# Substitutions in a minibinder against the ATP synthase epsilon chain

The target is the ATP synthase epsilon chain from Balneolaceae.

Target sequence: MKNQQMHLKIMVPERIITEVDADKIIAEAYNGFFCLKPKHIDFTAALKRGILYYYSNNDEQIIAIDKGILVKCGANVSVSVLNAIRGENLNEIEQQVQVEFSKAQDLEEASVQALKNLEAELVQHFVDLQKKESIL

Starting binder: PSEEEKKLIEKQKKEVKELLEEFVEESENKEEMKKPEKIFNEDLDKVKDEESFFQLLFYFIRFLN

Modelled complex:
Amino acid sequence: MKNQQMHLKIMVPERIITEVDADKIIAEAYNGFFCLKPKHIDFTAALKRGILYYYSNNDEQIIAIDKGILVKCGANVSVSVLNAIRGENLNEIEQQVQVEFSKAQDLEEASVQALKNLEAELVQHFVDLQKKESIL
Amino acid sequence: PSEEEKKLIEKQKKEVKELLEEFVEESENKEEMKKPEKIFNEDLDKVKDEESFFQLLFYFIRFLN
Repeated sequence: MKNQQMHLKIMVPERIITEVDADKIIAEAYNGFFCLKPKHIDFTAALKRGILYYYSNNDEQIIAIDKGILVKCGANVSVSVLNAIRGENLNEIEQQVQVEFSKAQDLEEASVQALKNLEAELVQHFVDLQKKESIL
Repeated sequence: PSEEEKKLIEKQKKEVKELLEEFVEESENKEEMKKPEKIFNEDLDKVKDEESFFQLLFYFIRFLN
């Protein structure tokens, strides 16, 4: 394994979007943009909706992401986001984001009343679900 | 999971707990967030593999809305 690369895994709830080696990752956390390189100390961040950039052998790749969490432990970087769309350039991605993220938002708004009824129960049911079933 | 995977999972759990603690401490709803934080950390302590870890994270990401 090369000492100068990170193992980047980007995931949405349904699947792994990409799993690649990268030498640099740039994204925006709630407290600002950050840049990760292989020797960066262990790091976690809450990600804002925006563009995640990653670099491999001088090739820049871009992925539009919704909110999520990035965790770097040594060379391992996991990015868990609610939605992600790959693209060739920012214009292509922006078009796809408007379509895909708007549809997700519309669906979520239609379910808002059901989710509000569940919010008070999610904390308790979260615990109950784990206790009734073995942690996966 | 291998011993290396188990160690990685425990390290990842620690990092996420620290992130959540910072989020709750700076939240305008700090007091309302304390119970959800405690429950999440207890469930996170039970996690022993990568798939369970990320499934738990996805539930919590939605909750932070």

All structures and binding outcomes described here are computed predictions, and none comes from an experiment.

## 1. D49M

Introduce D49M and what you get is a large decline in predicted binding. Binder D49 lies in a loop and has no lasting contact with the target, yet with methionine there the binder can no longer be placed on the target with confidence. The contacts do not explain this. Aspartate often stabilizes turns and the starts of helices, so the cost may lie in the binder's own shape. The starting design remains the running best.

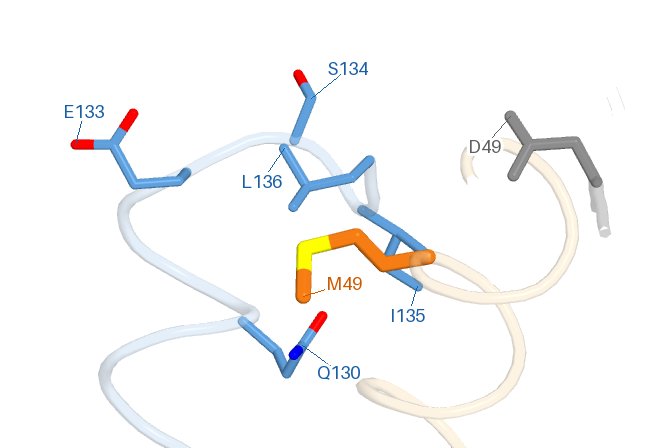
D49M laid onto the earlier design's pose near target Q130 and E133 to L136, with the old side chain gray, the new one orange and target residues blue. These views use one predicted model apiece and draw its polar contacts as dashes; some don't hold up in repeat predictions, and the text doesn't count them.

## 2. S52I

For binding to the target, S52I is predicted to be strongly detrimental. S52, in the binder's helix 3, makes no consistent contact, and the mutant has no reliably modelled binding position. No lost interaction accounts for the result, though a branched, nonpolar side chain may be poorly accommodated this early in the helix. Serine stays.

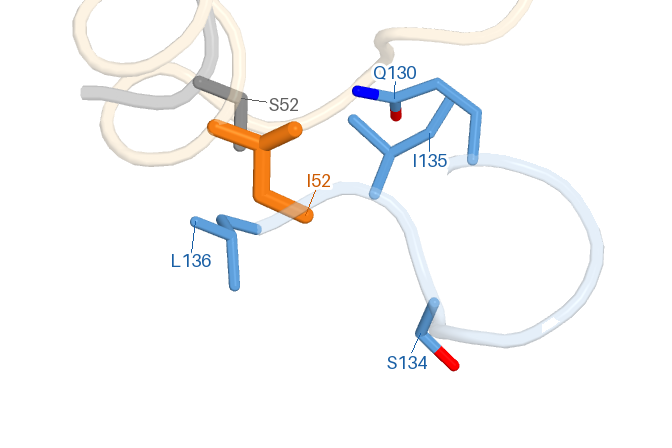
S52I superimposed on the earlier design's pose, with target Q130, S134, I135 and L136.

## 3. E15L

As far as binding the target goes, E15L is predicted to be highly beneficial. In binder helix 1, E15 rests against target T44 and V71 while holding its negative charge close to that of target D42. Leucine keeps the contacts with T44 and V71 and also fits against D42 and C73. Nearby, binder L8 gains contact with target C73.

The likely gain is twofold: a repulsion disappears, and a largely nonpolar patch receives a hydrocarbon side chain of suitable size. E15L is carried forward in the new running best.

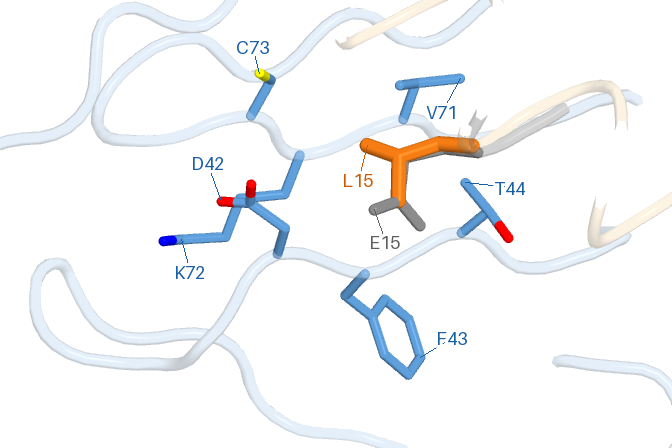
E15L beside target D42, T44, V71 and C73.

## 4. D43A

Under D43A, predicted affinity for the target goes up. Binder D43, in helix 2, has no regular partner, whereas alanine sits against the ring of target F126. The binder also shifts on the target, bringing its I39 and F40 onto target L122 and its K46 onto F126.

A methyl group suits an aromatic surface better than a carboxylate does, and it plausibly lets helix 2 settle against these nonpolar helical residues. The running best now carries E15L + D43A.

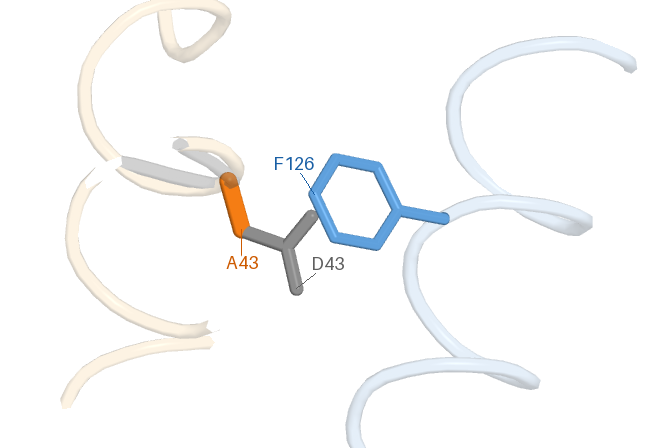
D43A and target F126, with the old binder laid onto the new pose.

## 5. E50Y

The helix 3 substitution E50Y in the binder weakens predicted binding to the target. E50 forms a salt bridge with K9 on a target strand, while tyrosine finds no stable partner. New contacts appear elsewhere, from binder K11 to target C73 and from binder Q55 to target H125, but they do not make up the difference. The charge pair appears to be worth more here than a larger, neutral side chain, and E50 is retained.

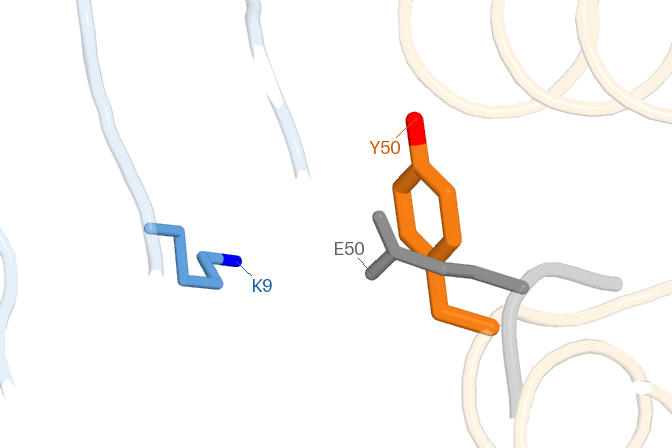
E50Y with target K9.

## 6. E51I

The modelled complex formed by the target and the binder bearing E51I is likely much looser than with the running best. E51, in binder helix 3, pairs with the positive charge of target K132. Isoleucine cannot form that salt bridge and only grazes target K67. The binder moves, its I39 and F40 leaving target L122 and its L57 leaving target I69.

These wider losses suggest that the salt bridge helps hold an orientation on which nonpolar contacts depend. The substitution is dropped.

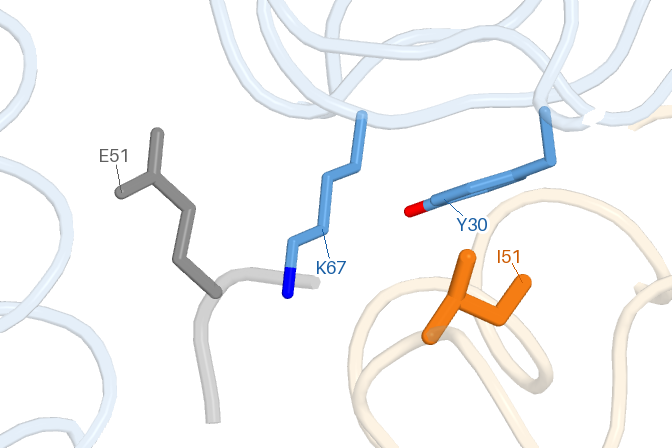
E51I with target Y30 and K67, the old binder superimposed on the new pose.

## 7. L64Q

Introduce L64Q and what you get is a decline in computed binding. Near the end of binder helix 3, L64 covers target A46 and G68. Glutamine trades these contacts for a backbone hydrogen bond with target K67. Binder L19 also loses touch with target A45, and binder F63 with target L115.

Alanine and glycine offer a shallow surface that leucine can approach closely. A hydrogen bond, which must compete with water, probably does not repay the lost packing. L64 stays.

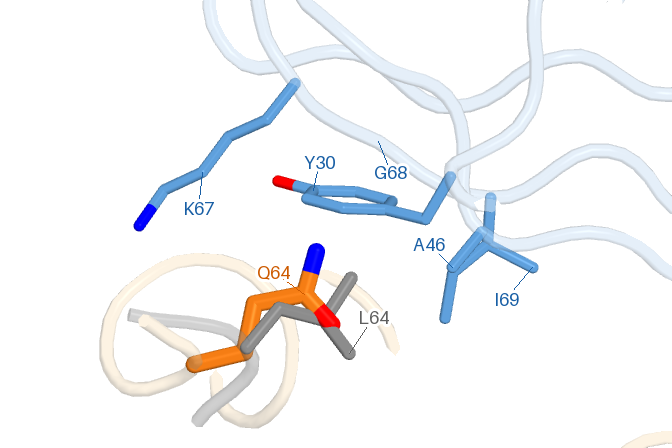
L64Q among target Y30, A46, K67, G68 and I69.

## 8. E32K

For binding to the target, E32K is predicted to be neutral. E32, in binder helix 2, only brushes target V112 and L115, and lysine keeps just a faint contact with V112. Neither side chain has a charged partner on the target, which may be why reversing the charge matters so little. The running best is unchanged.

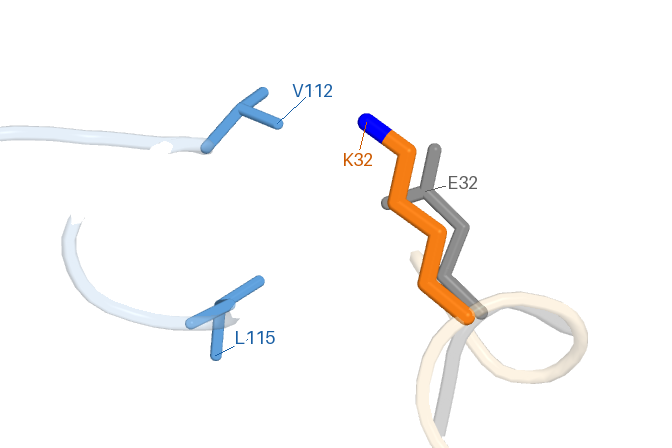
E32K near target V112 and L115.

## 9. S52E

As far as binding the target goes, S52E is neutral in the prediction. In the running best, binder S52 lies just within reach of target L129 and K132, while glutamate makes no persistent contact. Those light touches seem dispensable. Together with S52I, this suggests that the position accepts a polar side chain more readily than a branched, nonpolar one, although the two mutants come from different parent designs. S52E is not carried forward.

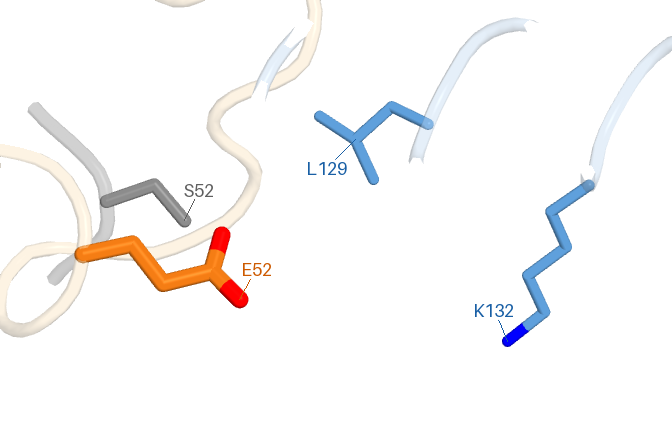
S52E with target L129 and K132.

## 10. L19Q

Under L19Q, expected affinity for the target goes down sharply. L19, one turn along binder helix 1 from L15, lies across target T44, A45 and I69. Glutamine still meets I69 and forms a hydrogen bond with T44, but no longer covers A45.

As at position 64, a new hydrogen bond accompanies weaker predicted binding. The probable cause is the cost of stripping water from an amide and placing it on a mostly nonpolar surface. Leucine is kept.

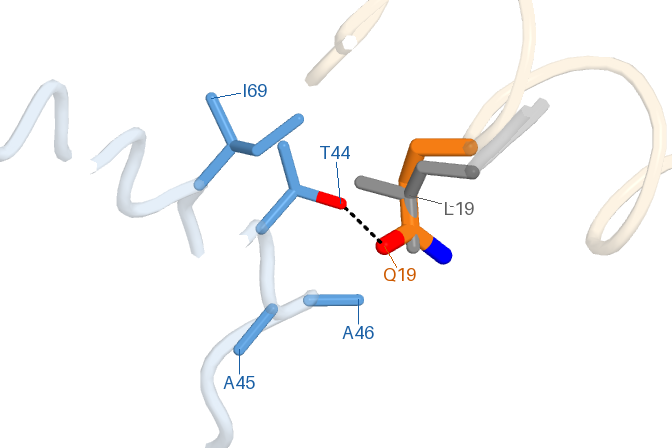
L19Q against target T44, A45, A46 and I69.

## 11. E32L

The helix 2 substitution E32L in the binder leaves predicted binding to the target about as it is. Leucine replaces glutamate's glancing contacts with target V112 and L115 by a firmer one with L115, while binder L19 loses contact with target A45. The gain and loss may cancel, or, as E32K also suggests, the position may be too peripheral to matter much. The running best keeps E32.

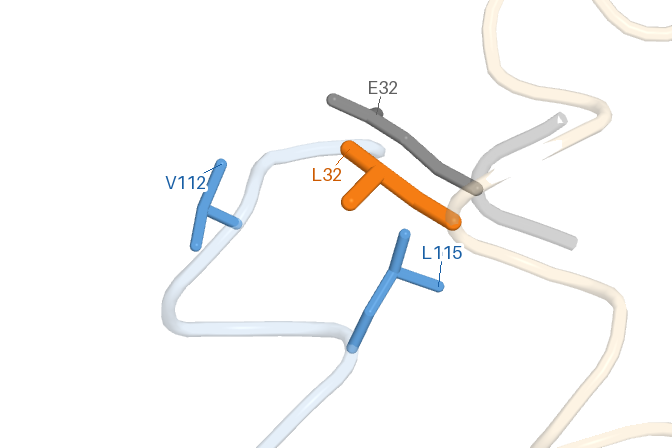
E32L beside target V112 and L115.

## 12. I39L

The modelled complex formed by the target and the binder bearing I39L is likely no tighter or looser than with the running best. I39, in binder helix 2, leans on target E119 and L122, whereas leucine only skims target V123. The thinner contact brings no evident penalty, which the contacts alone do not explain. Neighbouring residues may be enough to hold the helix in place. I39 remains.

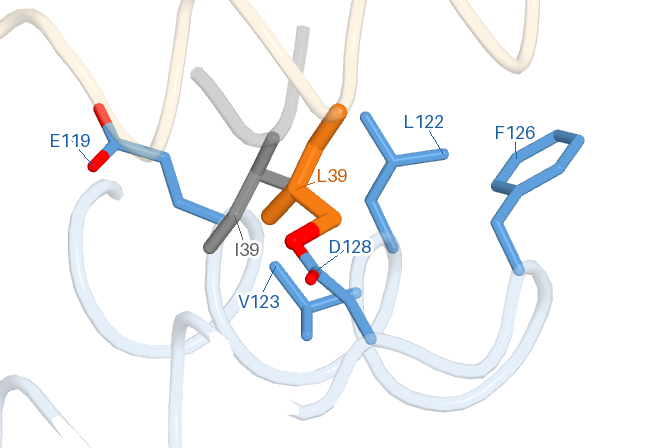
I39L with target E119, L122, V123 and F126.

## 13. K48N

Introduce K48N and what you get is no real shift in predicted binding. Binder K48 forms a salt bridge with target E133, and asparagine retains only a marginal contact with that residue. Unlike E50 and E51, K48 sits in a loop, where a mobile, well-hydrated charge pair may contribute little. A salt bridge in a model is therefore not always an important one. The running best stands.

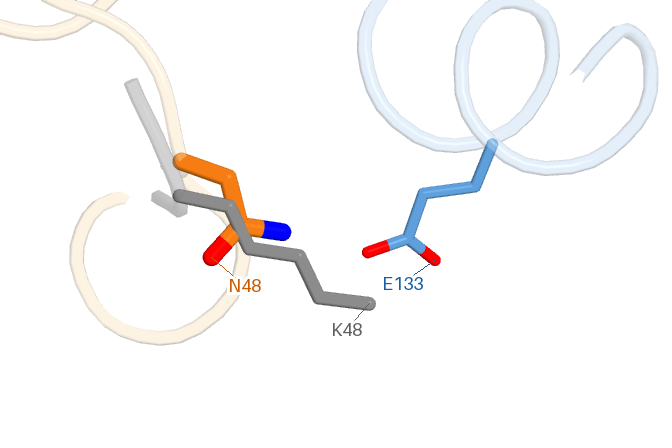
K48N with target E133.

## 14. Y59D

For binding to the target, Y59D is computed to be detrimental. From binder helix 3, Y59 spreads over target L118, E121, L122 and H125. Aspartate holds none of these contacts. In addition, binder I61 parts from target K67 and binder L64 from target A46.

The short side chain presumably cannot replace the ring's broad surface, and its negative charge may be unwelcome near target E121. Y59 is retained.

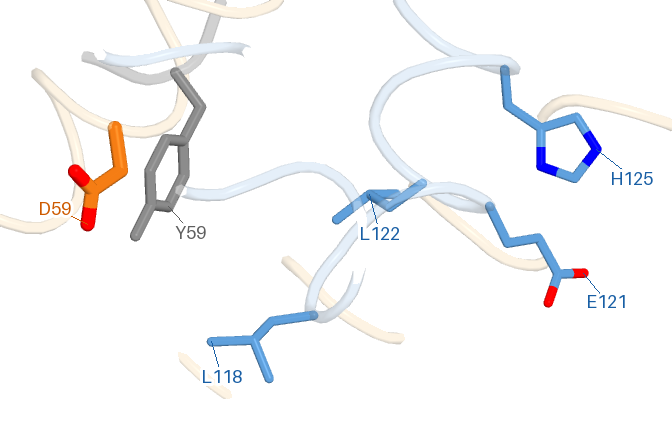
Y59D facing target L118, E121, L122 and H125.

## 15. L15F

As far as binding the target goes, L15F is predicted to be severely detrimental. Binder L15 fits against target D42, T44 and V71. Phenylalanine keeps T44 but turns toward A45 and I69, the patch that binder L19 occupies, and L19 loses its contact with A45. Binder Q12 leaves target C73 and forms a hydrogen bond with target S78, while binder K11 picks up C73.

The rearrangement suggests that the ring is too large for leucine's place and crowds its neighbours. Nonpolar character alone seems insufficient, and L15 stays.

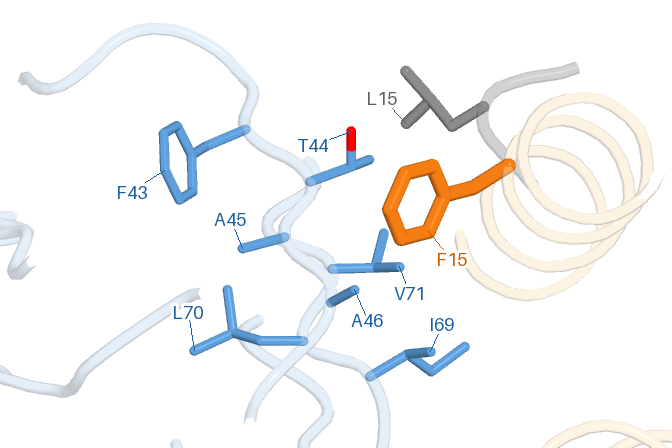
L15F among target T44, A45, I69 and V71.

## 16. L15N

Under L15N, predicted affinity for the target goes down steeply. Where binder L15 sits snugly on target D42, T44 and V71, asparagine makes only tenuous contact with T44, V71 and C73. Binder K11 gains a salt bridge with target D42 and a contact with C73, without rescuing the mutant.

Asparagine is uncharged, so the benefit of E15L probably involves more than relief from repulsion. Across glutamate, phenylalanine, asparagine and leucine, the best reading is that this site prefers a medium-sized aliphatic side chain. Leucine is again kept.

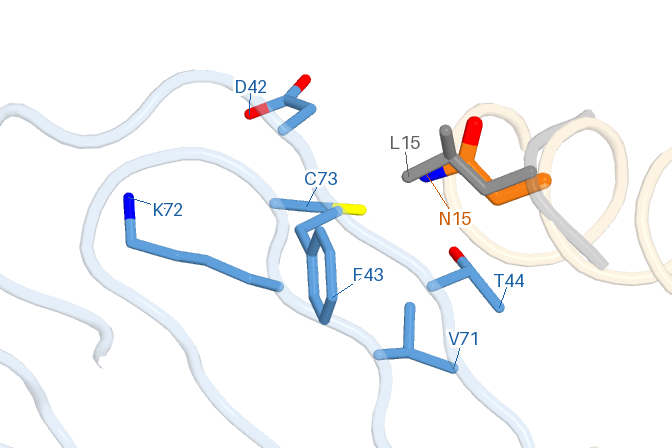
L15N beside target D42, T44, V71 and C73.

## 17. F60I

The helix 3 substitution F60I in the binder strengthens predicted binding to the target. Both phenylalanine and isoleucine rest on target I69, so the direct contact does not explain the gain. The visible difference is one turn away, where binder L64 moves from target A46 to I69. The smaller side chain may leave room for closer packing around I69. F60I joins the running best.

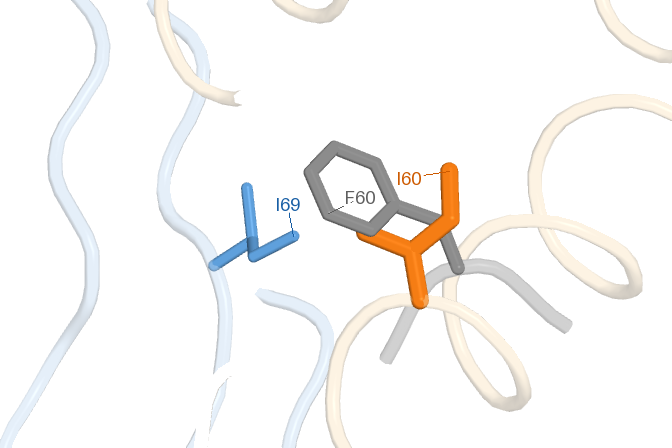
F60I against target I69.

## The best design and what the target wants

The best design overall carries E15L + D43A + F60I. Its interface is modelled with confidence, and it is predicted to bind far better than the starting design.

Final binder: PSEEEKKLIEKQKKLVKELLEEFVEESENKEEMKKPEKIFNEALDKVKDEESFFQLLFYIIRFLN

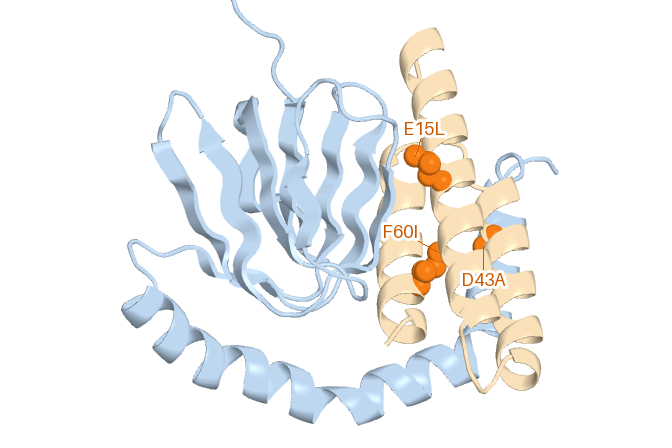
The whole final complex, with the target pale blue, the binder pale orange and the side chains changed by E15L + D43A + F60I as orange spheres.

The predictions favor well-fitted aliphatic side chains over the target's strands. Binder L15 covers target T44 and V71, while binder L19, I60 and L64 gather around target I69. Beside them, binder F54, F58 and I61 extend the interface over target M11, P13, S78, S80 and L82, although no mutant tests these positions.

Along the target's stretch from L118 to F126, the predictions favor a small nonpolar residue at binder position 43 and tyrosine over aspartate at 59. They also favor glutamate at binder positions 50 and 51, which can pair with target K9 and K132. The case for E51 and Y59 rests on their mutants, since neither is among the final model's main contacts. Binder positions 32, 39 and 48 tolerate the substitutions tried.

The changes to avoid, by the same predictions, are a negative charge or an aromatic ring at binder position 15, and polar amides in place of the leucines at 15, 19 and 64, even where they add a hydrogen bond. Nonpolar replacements for binder D49, E51 and S52 are also disfavored, so the region where the loop enters helix 3 is best left polar.